User: The target is bacterial NADH-quinone oxidoreductase subunit C, or possibly one domain of it.

Target sequence: MTAKEIINLLESRLTDAIDASVPDGMHPHIRVKPDRLIGLCTFLKEDPALRFDLLRCITAVDYPQRNEIELSYDLVSIPHVHAIAVKVSLDRVDPRIESASGIWAAAEWHEREAWDMMGVKFLNHPDPRRILMPEDWTGHPLRKDYQDPAEYHGWEIKP

Starting minibinder: MRDFVKKGKGSKITEKQLDKLERMFLDYYDEEKKNNPYLTPLTIKEELKEIRETFQKISPISDQDFEDFATLMILYVAREMRKQ

Co-folded model of the target and the binder:
Amino acid sequence: MTAKEIINLLESRLTDAIDASVPDGMHPHIRVKPDRLIGLCTFLKEDPALRFDLLRCITAVDYPQRNEIELSYDLVSIPHVHAIAVKVSLDRVDPRIESASGIWAAAEWHEREAWDMMGVKFLNHPDPRRILMPEDWTGHPLRKDYQDPAEYHGWEIKP
Amino acid sequence: MRDFVKKGKGSKITEKQLDKLERMFLDYYDEEKKNNPYLTPLTIKEELKEIRETFQKISPISDQDFEDFATLMILYVAREMRKQ
């Protein structure tokens, strides 16, 4: 299916799930509200015409000017050879969303990365620990306003 | 890389060892960011494991010194990504 066909199918089957869509260009995507993400992703994975069985990555972007953190779930169907991205915007102060790890096992590690680097809390995640920075690390280094520490374990970190 | 960190007190890593590690990492990172649209800090961590294995055959350093270096390389990547 094309991105337009995928979007049309989603709109016909899921009432008010999609807030916005970009069906054309290099990165076709849809925007959904955080509370609709799991229901939409479950449908994307399970519907015979869609079969999005591969979560390629979860990307988190900090938009301080909008007071948002944006997540992008980049999805591929191997059987149908089609792709779409699902984007959600979270409140930057306390970003929370349900874990997609019940849909794709690969979400477990991508979600730990987003927690570690960006501070997004994934509700009902099976193992919500840092995966990149050590346990004693403070803060979330990909946030735009993150201030690097002056030192770490005796190493000097230059401004 | 020297603009980012200075070798730590109590670290046994020599300046030559640090220069080699930095070169191995930057050669990977500079090439990968041109060619991989899916490059993430997690991808970087996996390559740091490969760099460790290669470097330990040439010039062994302590596990703690390498873990500190790897943490600082992830922080370096995060700093670079914040600029975008």
């Amino acid at each position: 299916m094309t991105a337009k066909e995928i979007i049309n199918l989603l709109e016909s089957r899921l009432t008010d799930a999609i807030d916005a869509s970009v069906p054309d260009g290099m990165h076709p995507h849809i925007r959904v509200k955080p509370d609709r993400l799991i229901g939409l992703c479950t449908f994307l994975k399970e519907d015979p015409a869609l079969r999005f069985d591969l979560l390629r990555c979860i990307t988190a972007v900090d938009y301080p000017q909008r007071n948002e953190i944006e997540l992008s779930y980049d999805l591929v169907s191997i059987p149908h050879v089609h792709a779409i991205a699902v984007k959600v915007s979270l409140d930057r102060v306390d970003p929370r969303i349900e874990s997609a790890s019940g849909i794709w096992a690969a979400a477990e590690w991508h979600e730990r990365e987003a927690w570690d680097m960006m501070g997004v809390k994934f509700l009902n995640h099976p193992d919500p620990r840092r995966i990149l920075m050590p346990e004693d690390w403070t803060g979330h280094p990909l946030r735009k306003d993150y201030q690097d520490p002056a030192e770490y374990h005796g190493w000097e970190i230059k401004p | 890389m020297r603009d980012f960190v200075k070798k730590g007190k109590g670290s046994k890593i020599t300046e030559k060892q640090l220069d080699k590690l930095e070169r191995m990492f930057l050669d990977y990172y500079d090439e990968e960011k041109k060619n991989n649209p899916y490059l993430t800090p997690l991808t970087i961590k996996e390559e740091l494991k490969e760099i460790r294995e290669t470097f330990q055959k040439i010039s062994p350093i302590s596990d703690q010194d390498f873990e500190d270096f790897a943490t600082l390389m992830i922080l370096y990547v995060a700093r670079e990504m914040r600029k975008q």

Where does the binder sit?

Model: Mostly on target loops spanning Ile131 to Pro159, beside the helical residues Trp109, Glu113 and Met117. The binder's second and third helices cover hydrophobic side chains, while its N-terminal loop pairs with the target's C-terminal backbone. All structures and outcomes here are computed, with no measurements behind them.

User: Would swapping the starting design for one with P41L, K49L and T71A improve binding?

Model: Yes, an improvement is predicted, making this the best design so far. In helix 2, Leu41 keeps proline's contacts with target Met117, Leu132 and Leu142, perhaps fitting that greasy patch better. In helix 3, Ala71 keeps target Pro134 but gives up Trp137 and Tyr152. Binder position 49 stays off the interface. No single edit can take the credit.

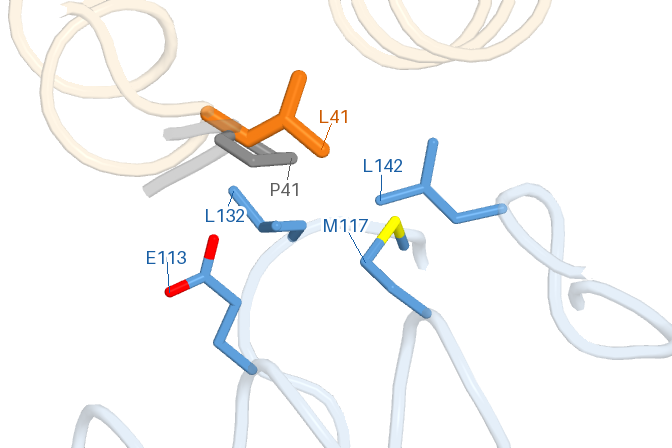
P41L beside target Met117, Leu132 and Leu142, with the old side chain gray, the new one orange and target residues blue. Only one of the repeated predictions is pictured each time, with dashes for its possible hydrogen bonds; the text counts only contacts that most of the models share.

User: Characterise the outcome of K6F, G8M and A78F.

Model: Impaired binding is predicted. Met8 settles against target Trp155, and Phe78 in helix 3 adds Met117 and Met133. However, the backbone hydrogen bond to target Glu156 passes from binder position 6 to 7, suggesting a shifted loop, and binder Leu41 loses target Leu142.

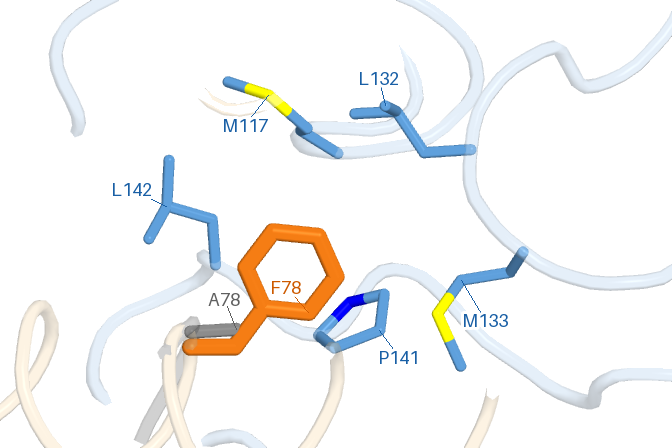
A78F among target Met117, Met133, Pro141 and Leu142.

User: Is the design with G8P, L26F and L42M an improvement?

Model: Yes, it is predicted to bind better and becomes the best design so far. Pro8 rests against target Gly154 and Trp155, which glycine only grazes, and may stiffen the loop. Met42 keeps target Ile131 and Leu132 and trades Glu113 for Trp109, a plausible partner for a flexible, nonpolar side chain. Binder position 26 makes no lasting target contact either way.

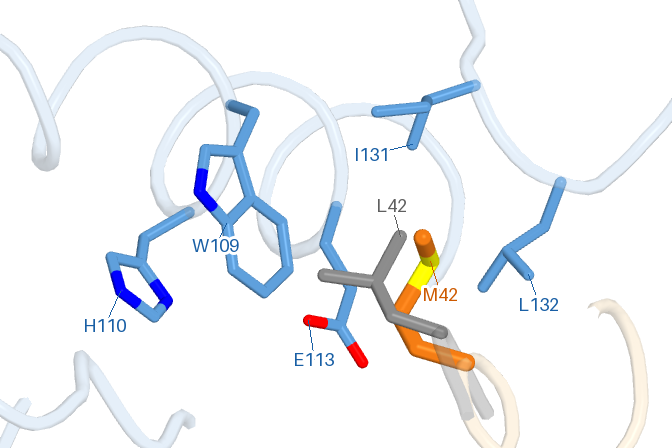
L42M near target Trp109, Glu113, Ile131 and Leu132.

User: Which way does binding move with F4D, L41M and I74V?

Model: Downward, in the prediction. Each edit sheds a hydrophobic partner on the target: Asp4 loses Ile157, Met41 loses Leu142, and the shorter Val74 loses Leu132. Thinner nonpolar coverage probably explains the decline.

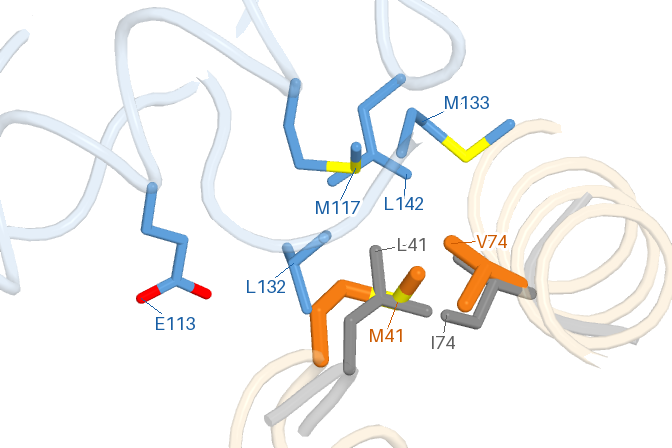
L41M and I74V beside target Met117, Leu132, Met133 and Leu142.

User: Would adopting L18A, L41N and A78L help?

Model: No, a setback is expected. Ala18 in helix 1 no longer reaches target Trp155, and polar Asn41 keeps target Leu132 but loses Met117 and Leu142. Binder Leu78 picks up that methionine, apparently without making up the difference.

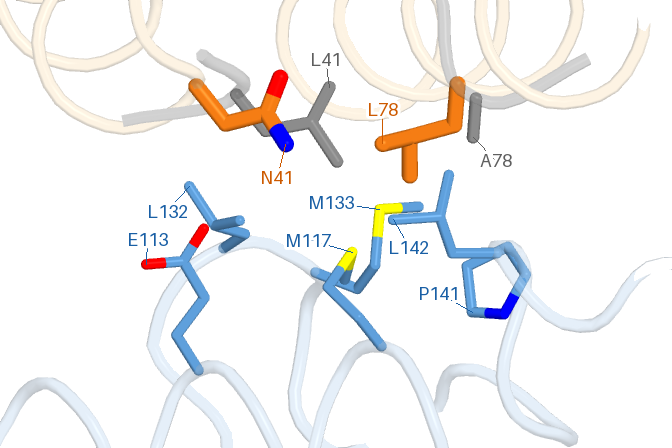
A78L and L41N around target Met117, Leu132, Pro141 and Leu142.

User: What is the outcome of K7L, A71E and A78S?

Model: Predicted binding is about unchanged, so the best design so far stays. Leu7 and Glu71 retain their predecessors' contacts with target Trp155 and Pro134, respectively. Ser78 holds target Pro141 but loses Leu142; its small size may make it tolerable.

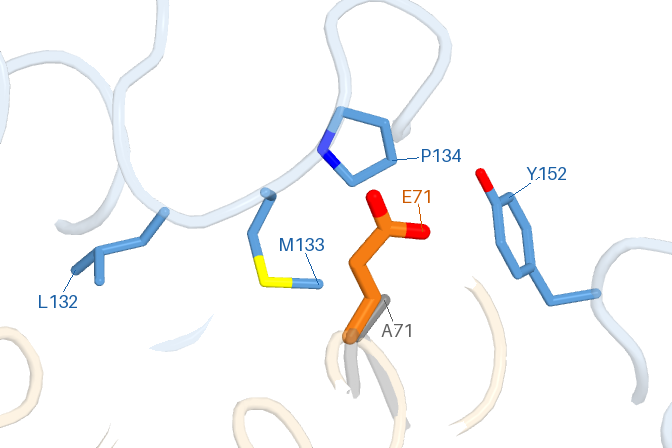
A71E near target Met133, Pro134 and Tyr152.

User: Do K6Y, A78D and M81R improve on the best design so far?

Model: No, they are a predicted step backward. Tyr6 keeps the backbone bond to target Glu156 and adds a hydrogen bond to Lys158. But Asp78 puts a charge against nonpolar target Pro141 and Leu142, and Arg81 loses methionine's contact with that leucine. Charge probably suits this patch poorly.

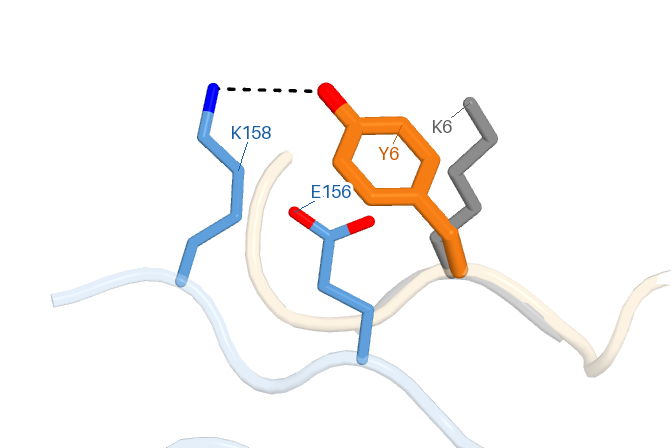
K6Y alongside target Glu156 and Lys158.

User: Indicate the direction of any change with V5R, L72K and L75F.

Model: Downward: modelled binding deteriorates. Arg5 loses valine's hold on target Trp155 and Ile157, and Lys72 also leaves that tryptophan, though it bonds to the target's Glu156 backbone. Binder Phe4 and Lys6 lose their backbone pairing. These losses seem to outweigh Phe75's added reach to target Pro141 and Tyr146.

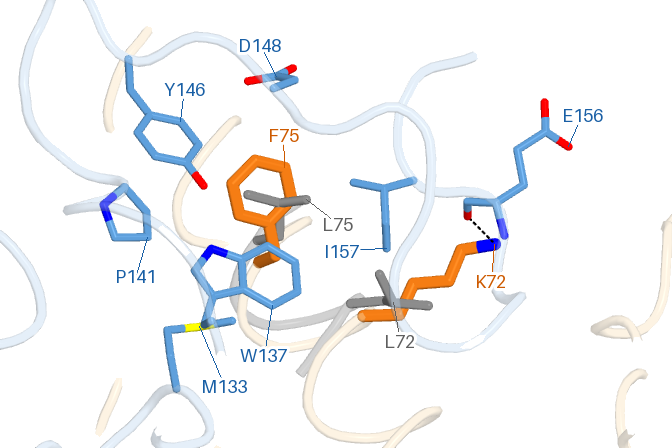
L75F and L72K among target Trp137, Pro141, Tyr146, Glu156 and Ile157.

User: Would switching to L18R, L41I and K45L give a better binder?

Model: No, the prediction is a setback. Arg18 still meets target Trp155, and Ile41 keeps leucine's partners. Leu45 stays against target Leu132 but cannot make lysine's hydrogen bond to the Ile131 backbone. That loss may matter, as may the new charge or altered shape from the other edits.

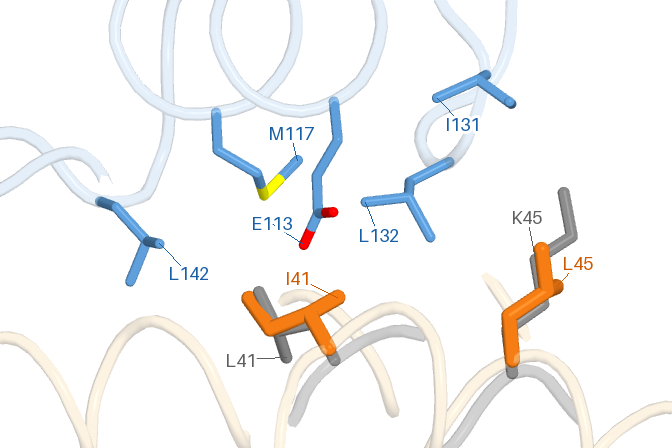
L41I and K45L beside target Met117, Ile131, Leu132 and Leu142.

User: Characterise binding with E22N, E46A and S62D.

Model: Essentially unchanged in the prediction, and the edits are not kept. These binder positions, in helix 1, helix 2 and a loop, have no stable target contact before or after, which probably explains the tolerance.

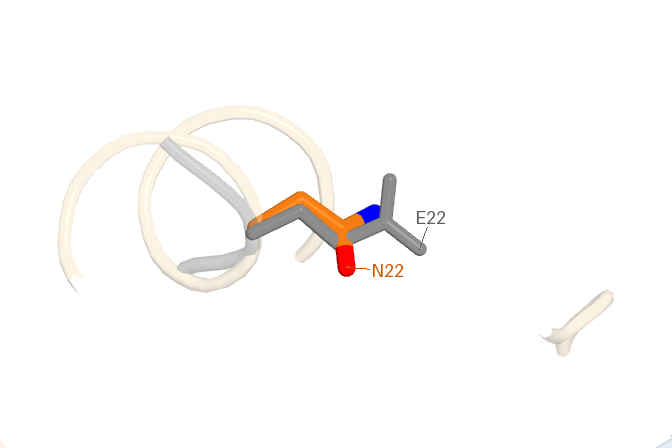
E22N, with no target residue close enough to draw.

User: Is the design with V5L, L75E and R79Y an improvement?

Model: No, it is expected to bind less well. Leu5 preserves valine's contacts, but Glu75 loses target Ile157 and brings a negative charge near Asp148. Tyr79 gives up arginine's salt bridge to that aspartate and its hydrogen bond to the target's Lys158 backbone. Attraction likely gives way to repulsion.

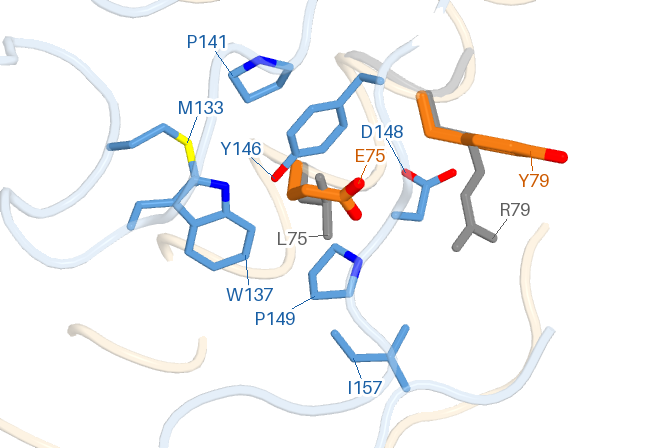
L75E and R79Y near target Trp137, Asp148 and Ile157.

User: In which direction do D68N, L72E and L75S take binding?

Model: Downward, as computed. Asn68 loses aspartate's hydrogen bond to target His153. Glu72 keeps target Trp155 and Ile157 but offers them a charge in place of leucine. Small Ser75 loses target Asp148 and Ile157, and binder Arg79's salt bridge disappears. Both polar and hydrophobic matching appear to suffer.

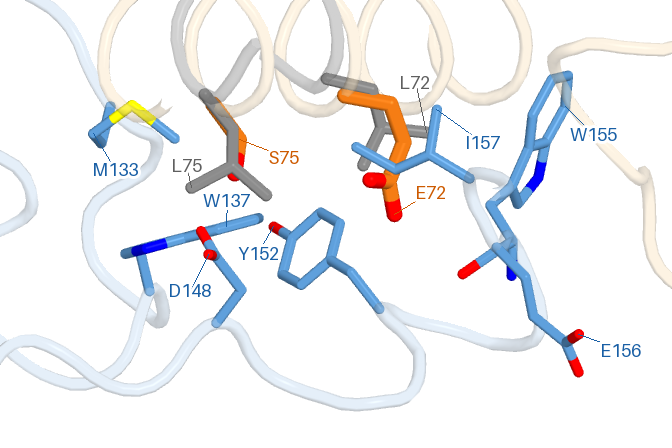
L72E and L75S among target Trp137, Asp148, Trp155 and Ile157.

User: Would taking on K6P, L41N and L72G improve binding?

Model: No, a large setback is predicted. Pro6, which has no backbone amide hydrogen, loses the bond to target Glu156. Asn41 again drops target Met117 and Leu142, and Gly72 has no side chain to cover Trp155 and Ile157. Weakening the loop and both helices together may account for the size of the fall.

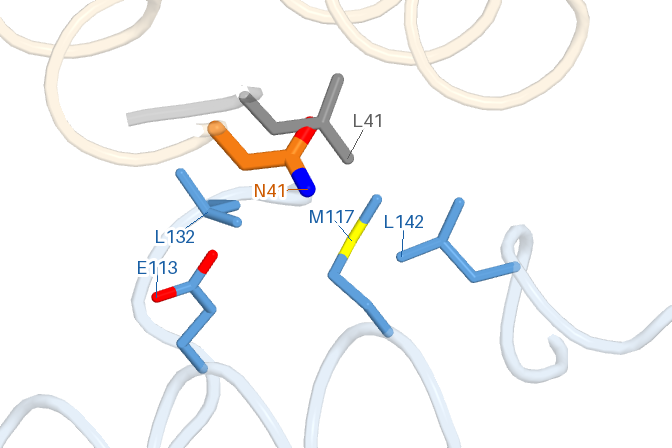
L41N beside target Met117, Leu132 and Leu142.

User: How does binding fare with F4M, A71L and I74V?

Model: It is predicted to be impaired. Met4 keeps phenylalanine's contacts, while Val74 loses target Leu132 and only brushes Met133. Leu71 adds target Met133, Trp137 and Tyr152, yet binder Leu75 loses target Asp148 and Ile157. The added bulk may displace helix 3.

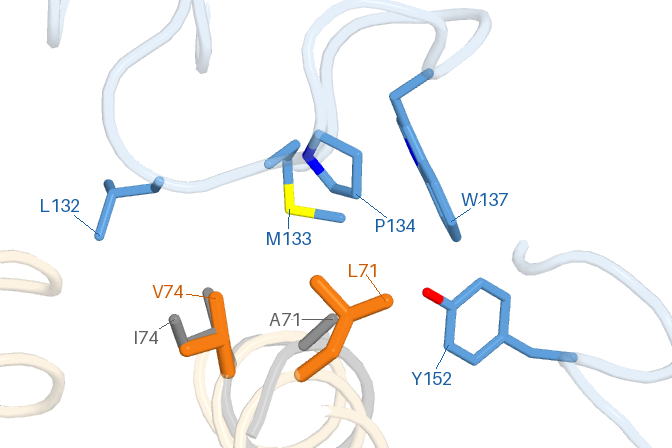
A71L and I74V near target Leu132, Met133, Pro134, Trp137 and Tyr152.

User: Do F4L, L41F and R82M beat the best design so far?

Model: No, modelled binding takes a step backward. Leu4 loses target Ile157, while Phe41 keeps leucine's partners. Met82 still lies against target Leu142 and Lys144, but lacks arginine's salt bridge to Asp148, hydrogen bonds to Pro141 and Lys144, and contact with Tyr146. Losing that network is a likely contributor.

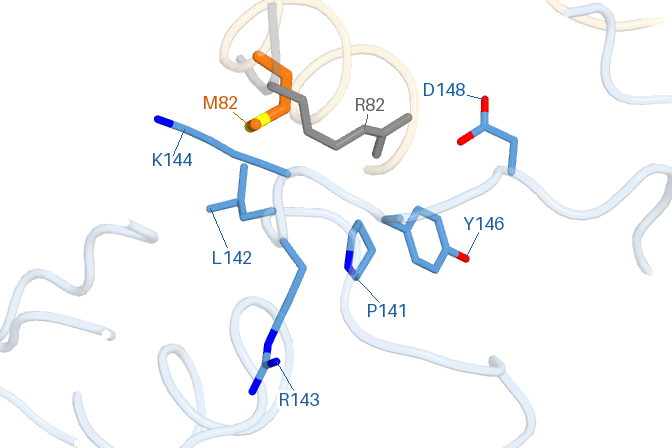
R82M among target Pro141, Leu142, Lys144, Tyr146 and Asp148.

User: Which way does binding go with F4V, A71I and L75I?

Model: Downward, by prediction. Val4 loses target Ile157, and Ile71 adds Trp137 and Tyr152. Ile75 trades target Asp148 and Ile157 for Met133 and Pro141. Binder Val5 also lets go of target Ile157, so uncovering that residue may cost more than the new contacts return.

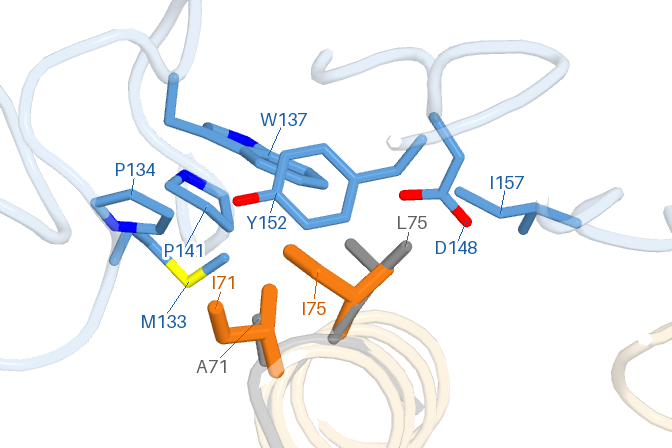
L75I and A71I around target Met133, Trp137, Pro141, Tyr152 and Ile157.

User: Which design is best overall?

Model: The one carrying P41L, K49L and T71A together with G8P, L26F and L42M. It is predicted to bind better than the start, and its interface is modelled with confidence.

Its sequence: MRDFVKKPKGSKITEKQLDKLERMFFDYYDEEKKNNPYLTLMTIKEELLEIRETFQKISPISDQDFEDFAALMILYVAREMRKQ

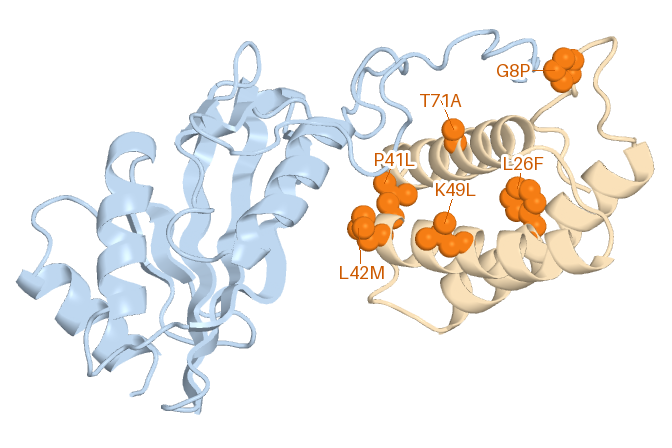
The whole final complex, with the target pale blue, the binder pale orange and side chains that differ from the start as orange spheres.

User: What does this target want from a binder?

Model: Because the edits come in groups, each position's preference is an inference. The predictions favor hydrophobic cover for the target patch around Met117, Leu132 and Leu142, supplied by binder Leu41, Met42, Ile74 and Met81, with a small residue at 78. They also favor surrounding target Trp155 and Ile157 with binder Phe4, Val5, Pro8, Leu18, Leu72 and Leu75.

The favored polar links are backbone pairing from binder positions 4 and 6 to target Lys158 and Glu156, hydrogen bonds from binder Lys45 and Asp68 to target Ile131 and His153, and salt bridges from binder Arg79 and Arg82 to target Asp148.

On the binder, the predictions argue against proline at 6, shrinking or charging the hydrophobic anchors, acid at 75 or 78, and bulk at 78. Position 71 accepts alanine or glutamate, whereas leucine and isoleucine appear there only in poorer designs. Even hydrophobic replacements for Leu41 and Leu75 accompany weaker predicted binding, suggesting that shape matters as well as greasiness.